The binder covers a mostly helical surface of a MarR family transcriptional regulator from Chitinophaga, where exposed aromatic and aliphatic side chains form a patch bordered by polar and charged ones. All structures and binding effects here are model predictions, and experiments might show something different.

Target sequence: MEKCVNNFESLQFILQVLGGKWKLHILSILYFGKKRFKELEREIEGISAKMLIKELKDLEAAGIVNRQTFNTVPITVEYSLTTGGLTMKPLLEQMNEWAIKFQQTK

Starting nanobody (VHH) sequence: QVQLQESGGGLVMTGGSLRLSCAVSGRISSKTIIAWFRQAPGKEREFVSGMRYRRGSTYSADSVKDRFTISRDKTKNTVYLQMNSLKPEDTAVYYCAAGNFSLPLLALNSRNYEYWGQGTQVTVSS

In silico complex, binder last:
């Protein structure tokens, strides 16, 4: 009986979604609801507008963040988690629990 | 060190309103979140609403975000929880808590908070 070969390409998707300095922070904020660009920029200490744009585009391309534009004066752009993006909540909580326990180990 | 003292609990009818106060003293940083948790008998403490004390950003649980509003009065060093359209399932001891968080999502977990008030009872009757 031949062994099945596991494909680890799915794990590399994690880097696309969580990798880098800012994606986790953005996801953490959007978990609580939709936000405008300036709200995200103000809440994430130290991020530049240029970097925030890049991070949001990456998350949108990954299907995790939704971007919606409204024809208001001035034009309003809102970001939110997709239904798929919201499913990451338990994963992020488990990762945090692991990190706390690991750092408390003597 | 941070010290927290809650007040404003009591008995209220379904559909009524109540405002809780949390007096805050001690060392506050740009990362400090002051949050309200609640605990019904036999249940774990659950996150209700929190805010970054210095920056003003707010975060609320989905179950209450349309009915509860968190705010602060920096001149009185007090955080408020305005609770409207109260339901019997809102009955619990409400706690004010403080912790330092880089990521707001971590503020959902009561185990991540270092400082706690004594609690104030809210009872919603039908």

Residues are numbered sequentially along each chain, not by an antibody scheme. At the start, CDR3 supplies most of the contact. Binder L103 lies against target L24, H25 and S28, binder P104 against target I29 and F32, and binder L105 against target S28, Y31 and L92. Binder L106 meets target N96, and binder L108 covers target Y31 and F32. The backbones of binder S102 and L105 hydrogen-bond to target H25 and S28, respectively. CDR2 reaches target F32, R42 and E43, while framework F47 also leans on target F32.

Each trial makes substitutions in the baseline, the best binder so far, and is compared with it.

Trial 1, L108Y + R111H, reduces predicted binding. In the baseline CDR3, L108 rests on target Y31 and F32, while R111 has no steady partner. The variant cannot be placed reliably on the target. Tyrosine may be too bulky for the leucine's space, but its effect cannot be separated from the histidine's.

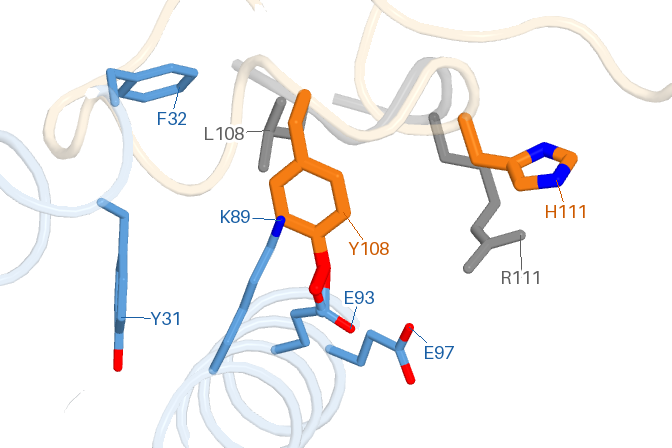
L108Y + R111H near target Y31 and F32, with old side chains in gray, new ones in orange and target residues in blue. Here and below, any dashes link polar atoms that lie close in one sampled model; a bond that most other predictions lack is treated as absent in the text.

In trial 2, S57Y + Y59Q underperforms in silico. Within CDR2, the new Y57 reaches target I29 and K35 as well as E43. Binder Q59 still touches target F32 but lacks the tyrosine's hydrogen bond to target E43. A ring at position 57 apparently does not make up for removing the one at 59.

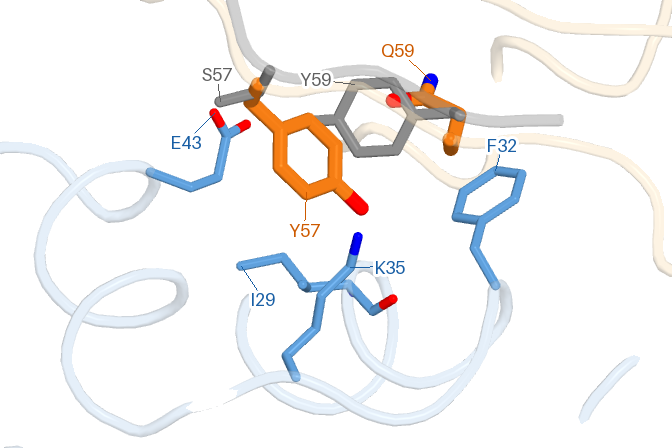
S57Y + Y59Q with target I29, F32, K35 and E43.

Trial 3 introduces R111E + E114Q, and predicted binding is improved. Neither CDR3 position had a steady contact before. Binder E111 now lies against target I100 and hydrogen-bonds to target Q104, while binder Q114 stays unengaged. Elsewhere, binder D62 gains a salt bridge to target K89 and binder N109 meets target I100, although binder L103 leaves target S28. The contacts point to position 111, without isolating it. Both substitutions enter the baseline.

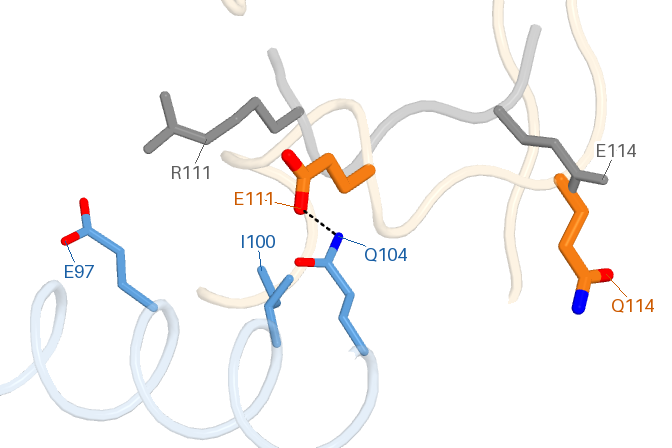
R111E + E114Q with target E97, I100 and Q104.

With P104W + N112M in trial 4, predicted binding is greatly reduced. Binder P104 normally sits on target I29 and F32, and binder N112 on target I100; the variant has no dependable placement. Proline is compact and restricts the backbone, so tryptophan could both crowd the patch and loosen CDR3.

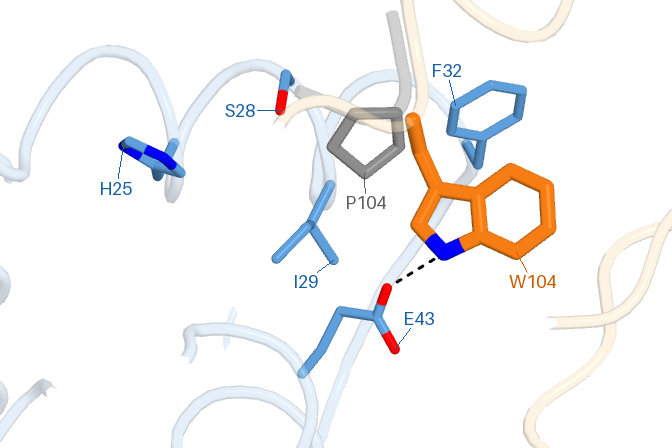
P104W among target H25, S28, I29, F32 and E43.

Trial 5, R52N + P104F, underperforms by a wide margin in silico. Binder R52, in CDR2, has no steady contact in this baseline, so suspicion falls on replacing the proline over target I29 and F32 with another large ring. The modelled complex is too uncertain to confirm this.

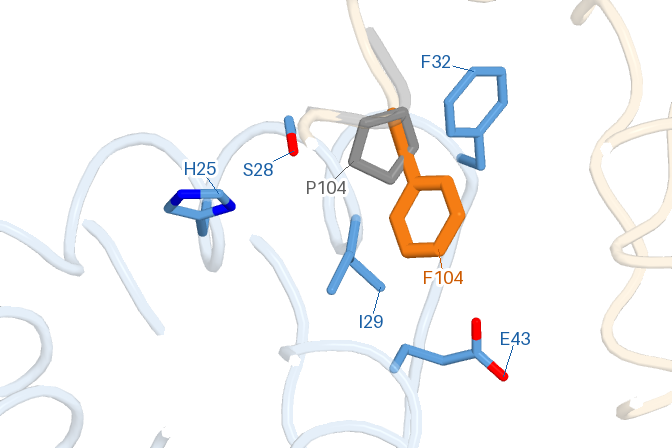
P104F beside target I29 and F32.

In trial 6, I28T + T58D outperforms the baseline in silico. Binder position 28, in CDR1, has no steady contact before or after. In CDR2, T58 only grazed target K35, whereas D58 makes a backbone hydrogen bond to it, and a negative charge plausibly suits the neighboring lysine. Binder N109 also gains a hydrogen bond to target N96. Both substitutions are carried forward.

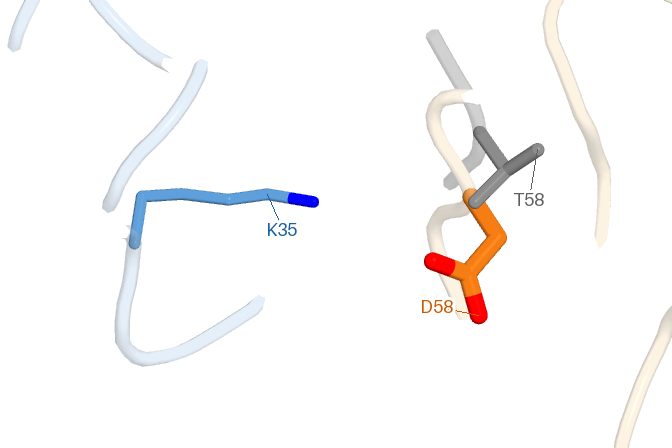
T58D beside target K35.

Trial 7 combines Y59N + L105Y, sharply reducing predicted binding. In the baseline, binder Y59 covers target I29 and F32 and hydrogen-bonds to target E43, while binder L105 nestles among target S28, Y31 and L92. No reliable arrangement emerges for the variant. Removing the first ring, crowding the leucine's site, or both could be responsible.

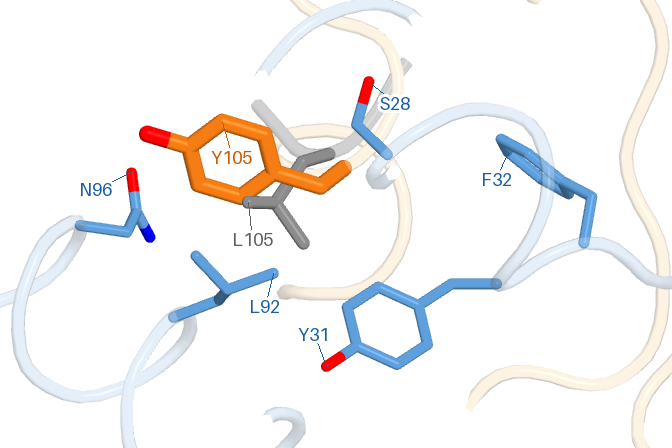
L105Y among target S28, Y31, F32, L92 and N96.

Trial 8 tests L105I alone, and predicted binding is reduced. Isoleucine keeps the contacts with target S28, Y31 and L92 and the backbone hydrogen bond to S28, but loses the one to target N96. The two side chains are isomers, so shape seems to matter: branching next to the backbone may shift how the loop sits.

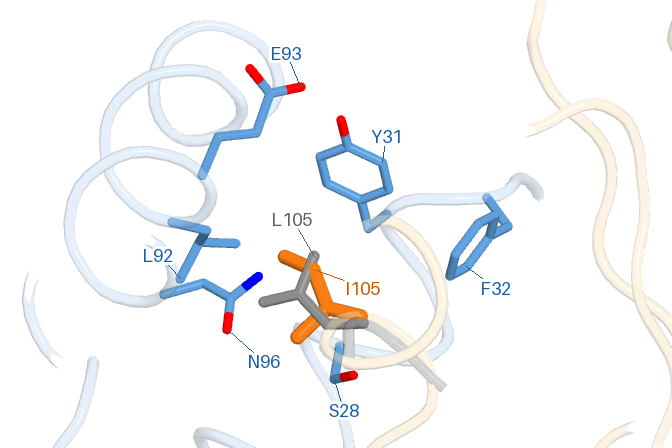
L105I with target S28, Y31, L92 and N96.

N109I, in trial 9, underperforms in silico. Either side chain at this CDR3 position lies against target I100, but only asparagine hydrogen-bonds to target N96. The amide's polar contact appears to be worth more than extra hydrophobic surface, even beside a nonpolar target residue.

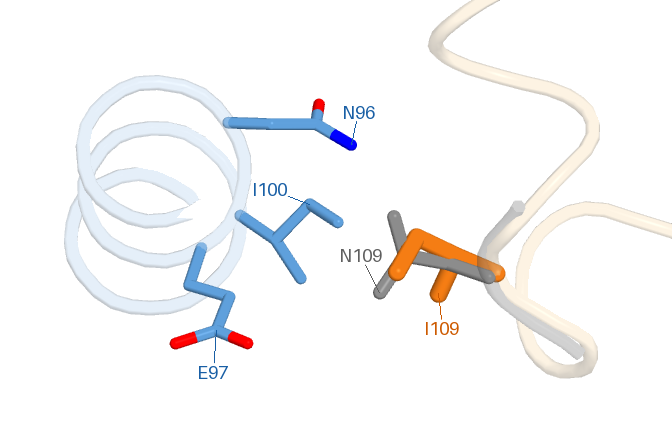
N109I near target N96, E97 and I100.

In trial 10, R55D + P104F greatly reduces predicted binding. Baseline R55, in CDR2, hydrogen-bonds to the backbone of target R42 and forms a salt bridge with target E45. The variant's contacts cannot be read with confidence. Aspartate might be repelled by that glutamate, but losing the proline on target I29 and F32 has accompanied a large decline each time and could be enough.

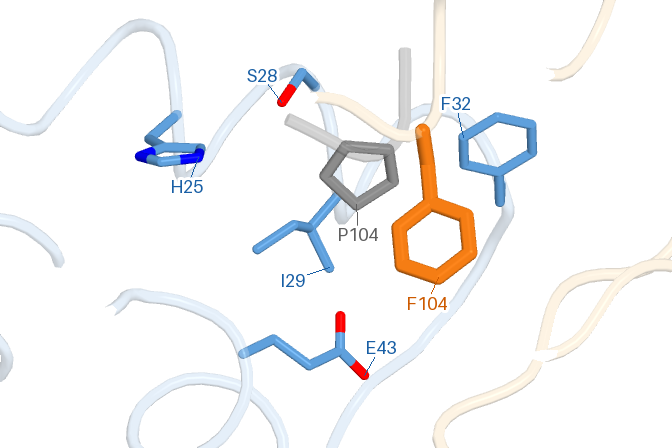
P104F with target H25, S28, I29, F32 and E43.

Trial 11, R52K + Y59I, strongly underperforms in silico. Binder R52 by now forms a salt bridge with target E43, which also accepts a hydrogen bond from binder Y59. The variant finds no convincing position. Lysine keeps the charge with a shorter reach, and isoleucine has neither ring nor hydroxyl, so both links to the glutamate may suffer.

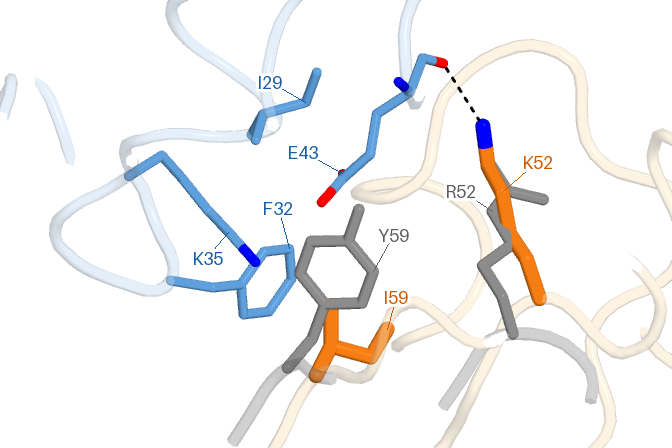
R52K + Y59I with target I29, F32, K35 and E43.

With R52K + N109H in trial 12, predicted binding is much reduced. Binder K52 hydrogen-bonds to the backbone of target E43 in place of the salt bridge. Binder H109 touches target E97, giving up target N96 and I100. Binder L106 settles against target N96, but binder S102 loses its bond to target H25. Even chemically similar replacements can evidently redirect polar contacts.

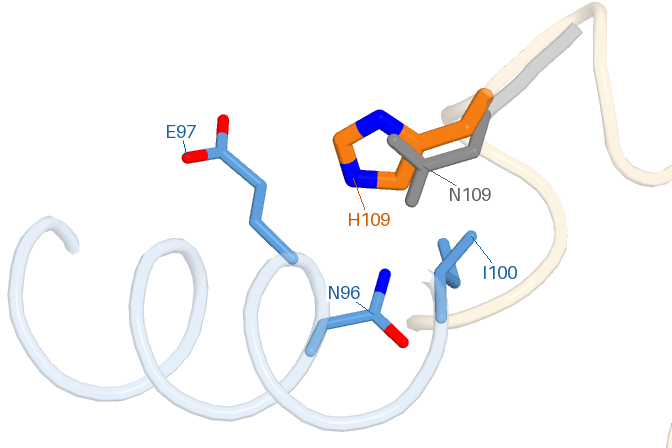
N109H near target N96, E97 and I100.

Trial 13, N100P + E111R, underperforms heavily in silico. Binder position 100 has no steady contact either way, and position 111 trades a glancing touch on target I100 for one on target K101. Hydrogen bonds from binder D58 to target K35 and binder N109 to target N96 disappear. Proline may distort CDR3, or arginine may be unwelcome near a lysine; the local contacts alone do not explain so large a decline.

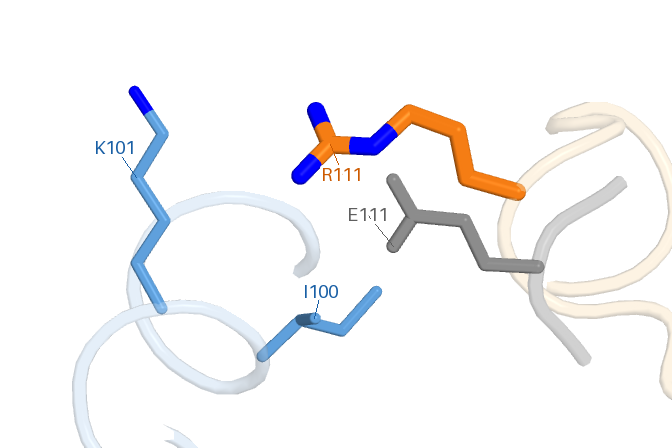
E111R beside target I100 and K101.

In trial 14, L105S + E111S reduces predicted binding steeply. Binder S105 adds a hydrogen bond to target S28 but no longer reaches target L92, and binder S111 has no steady partner. Binder L103 and L106 gain packing, yet binder D62 loses target K89 and binder N109 loses target N96 and I100. A small polar side chain seems a poor exchange for a leucine that fills this site.

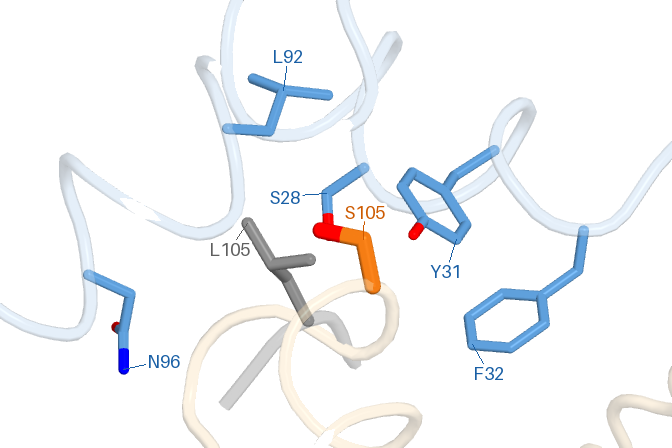
L105S among target S28, Y31, F32, L92 and N96.

Trial 15 tests L106S alone, and predicted binding is improved. Both leucine and serine only brush target N96, but binder L103 regains target S28 and binder E111 rests more fully on target I100. Removing a large, little-used hydrophobic side chain may let the rest of CDR3 sit better. S106 joins the baseline.

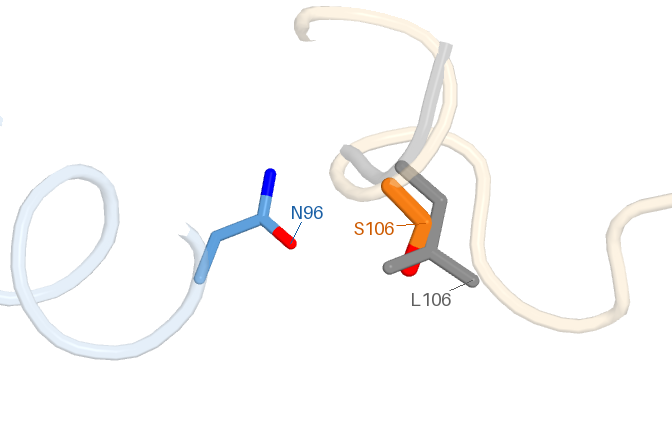
L106S beside target N96.

Y53W + R55T, in trial 16, outperforms the baseline in silico. Binder position 53 has no steady contact with either ring. Position 55 exchanges its salt bridge with target E45 for a hydrogen bond to target E43. Binder S57 moves its hydrogen bond from target E43 to K35 while lying against E43, and binder D58 gains a salt bridge with target K35. Binder E111 loses its packing on target I100. CDR2 seems to fit better as a whole, though neither substitution can take sole credit, and both are kept.

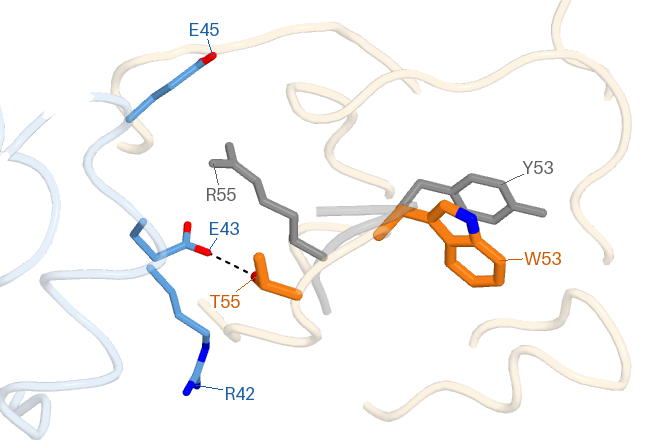
Y53W + R55T with target R42, E43 and E45.

Trial 17, Y59K + L108V, greatly reduces predicted binding. Baseline Y59 spans target I29, F32 and K35 and bonds to target E43, while binder L108 covers target Y31 and F32. The variant's placement is unresolved. Lysine lacks a flat ring and valine is shorter than leucine, so both may leave the hydrophobic patch less well covered.

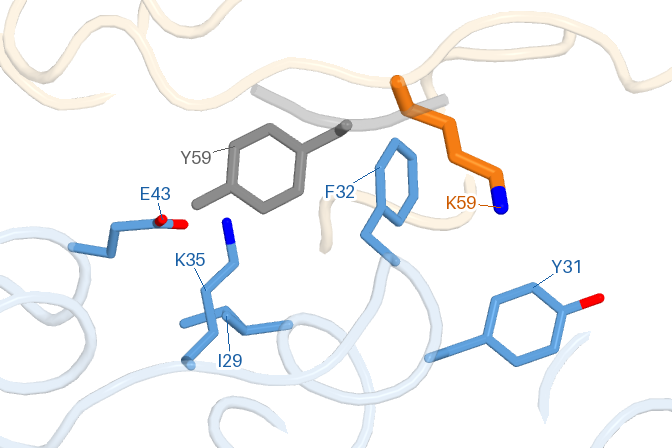
Y59K among target I29, Y31, F32, K35 and E43.

In trial 18, R52F + D58T underperforms in silico. Binder F52 has no steady contact where arginine paired with target E43, and binder T58 merely grazes target K35, without the aspartate's salt bridge or backbone hydrogen bond. Binder S57 switches its bond back to target E43, binder T55 loses its own, and binder Y59 leaves target I29. The charge pairs probably help organize the surrounding CDR2 contacts.

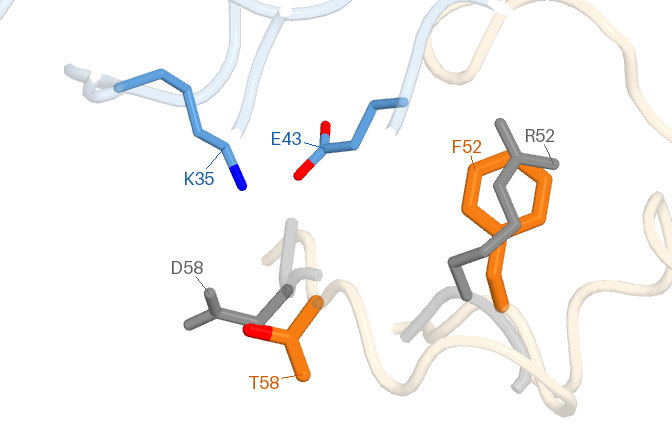
R52F + D58T with target K35 and E43.

With K31M + Y59V in trial 19, predicted binding is sharply reduced. Binder K31, in CDR1, only skims target E45, whereas binder Y59 engages target I29, F32, K35 and E43. No trustworthy complex is obtained for the variant. Losing the tyrosine is the likelier cause, since valine offers neither its reach nor its hydroxyl.

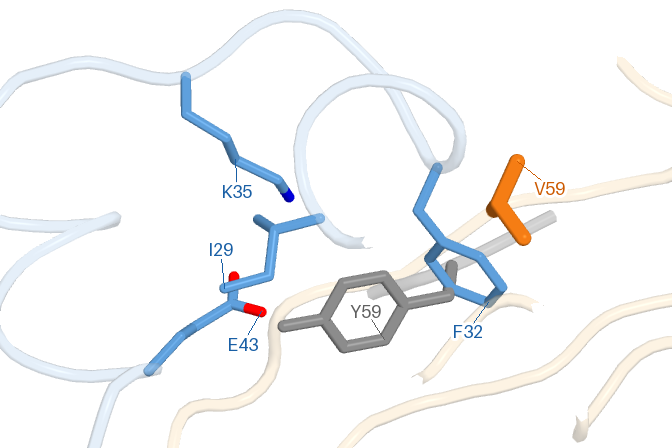
Y59V with target I29, F32, K35 and E43.

The best design is the one from trial 16, carrying I28T + Y53W + R55T + T58D + L106S + R111E + E114Q. It far outperforms the starting nanobody in silico, and its interface is predicted with confidence.

Final sequence: QVQLQESGGGLVMTGGSLRLSCAVSGRTSSKTIIAWFRQAPGKEREFVSGMRWRTGSDYSADSVKDRFTISRDKTKNTVYLQMNSLKPEDTAVYYCAAGNFSLPLSALNSENYQYWGQGTQVTVSS

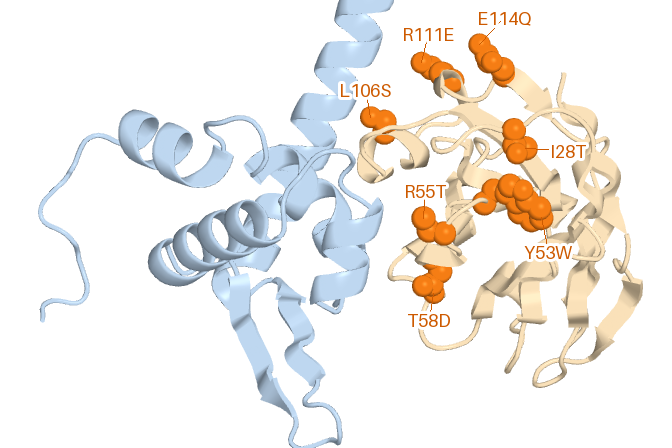
The whole final complex, with the target in pale blue, the binder in pale orange and side chains that differ from the start as orange spheres.

The predictions favor a binder that covers target I29, Y31, F32 and L92 with closely fitted side chains: proline at 104, leucine at 105 and 108, and tyrosine at 59, supported by binder F47 and L103. The evidence is most direct at 105, where even isoleucine underperforms. Every replacement at 59, 104 or 108 also accompanies reduced predicted binding, though always alongside a second substitution.

Around this core, the predictions favor matched polar partners. Binder R52, T55 and Y59 engage target E43, binder S57 and D58 engage target K35, and framework D62 pairs with target K89. In CDR3, the favored set includes a small serine at 106, asparagine at 109 to bond with target N96, and glutamate at 111 near target Q104. The predictions argue against large rings at binder 104, 105 or 108, against shrinking the core side chains, and against trading the polar contacts at 52, 58 and 109 for hydrophobic bulk or a neutral stand-in for a charge.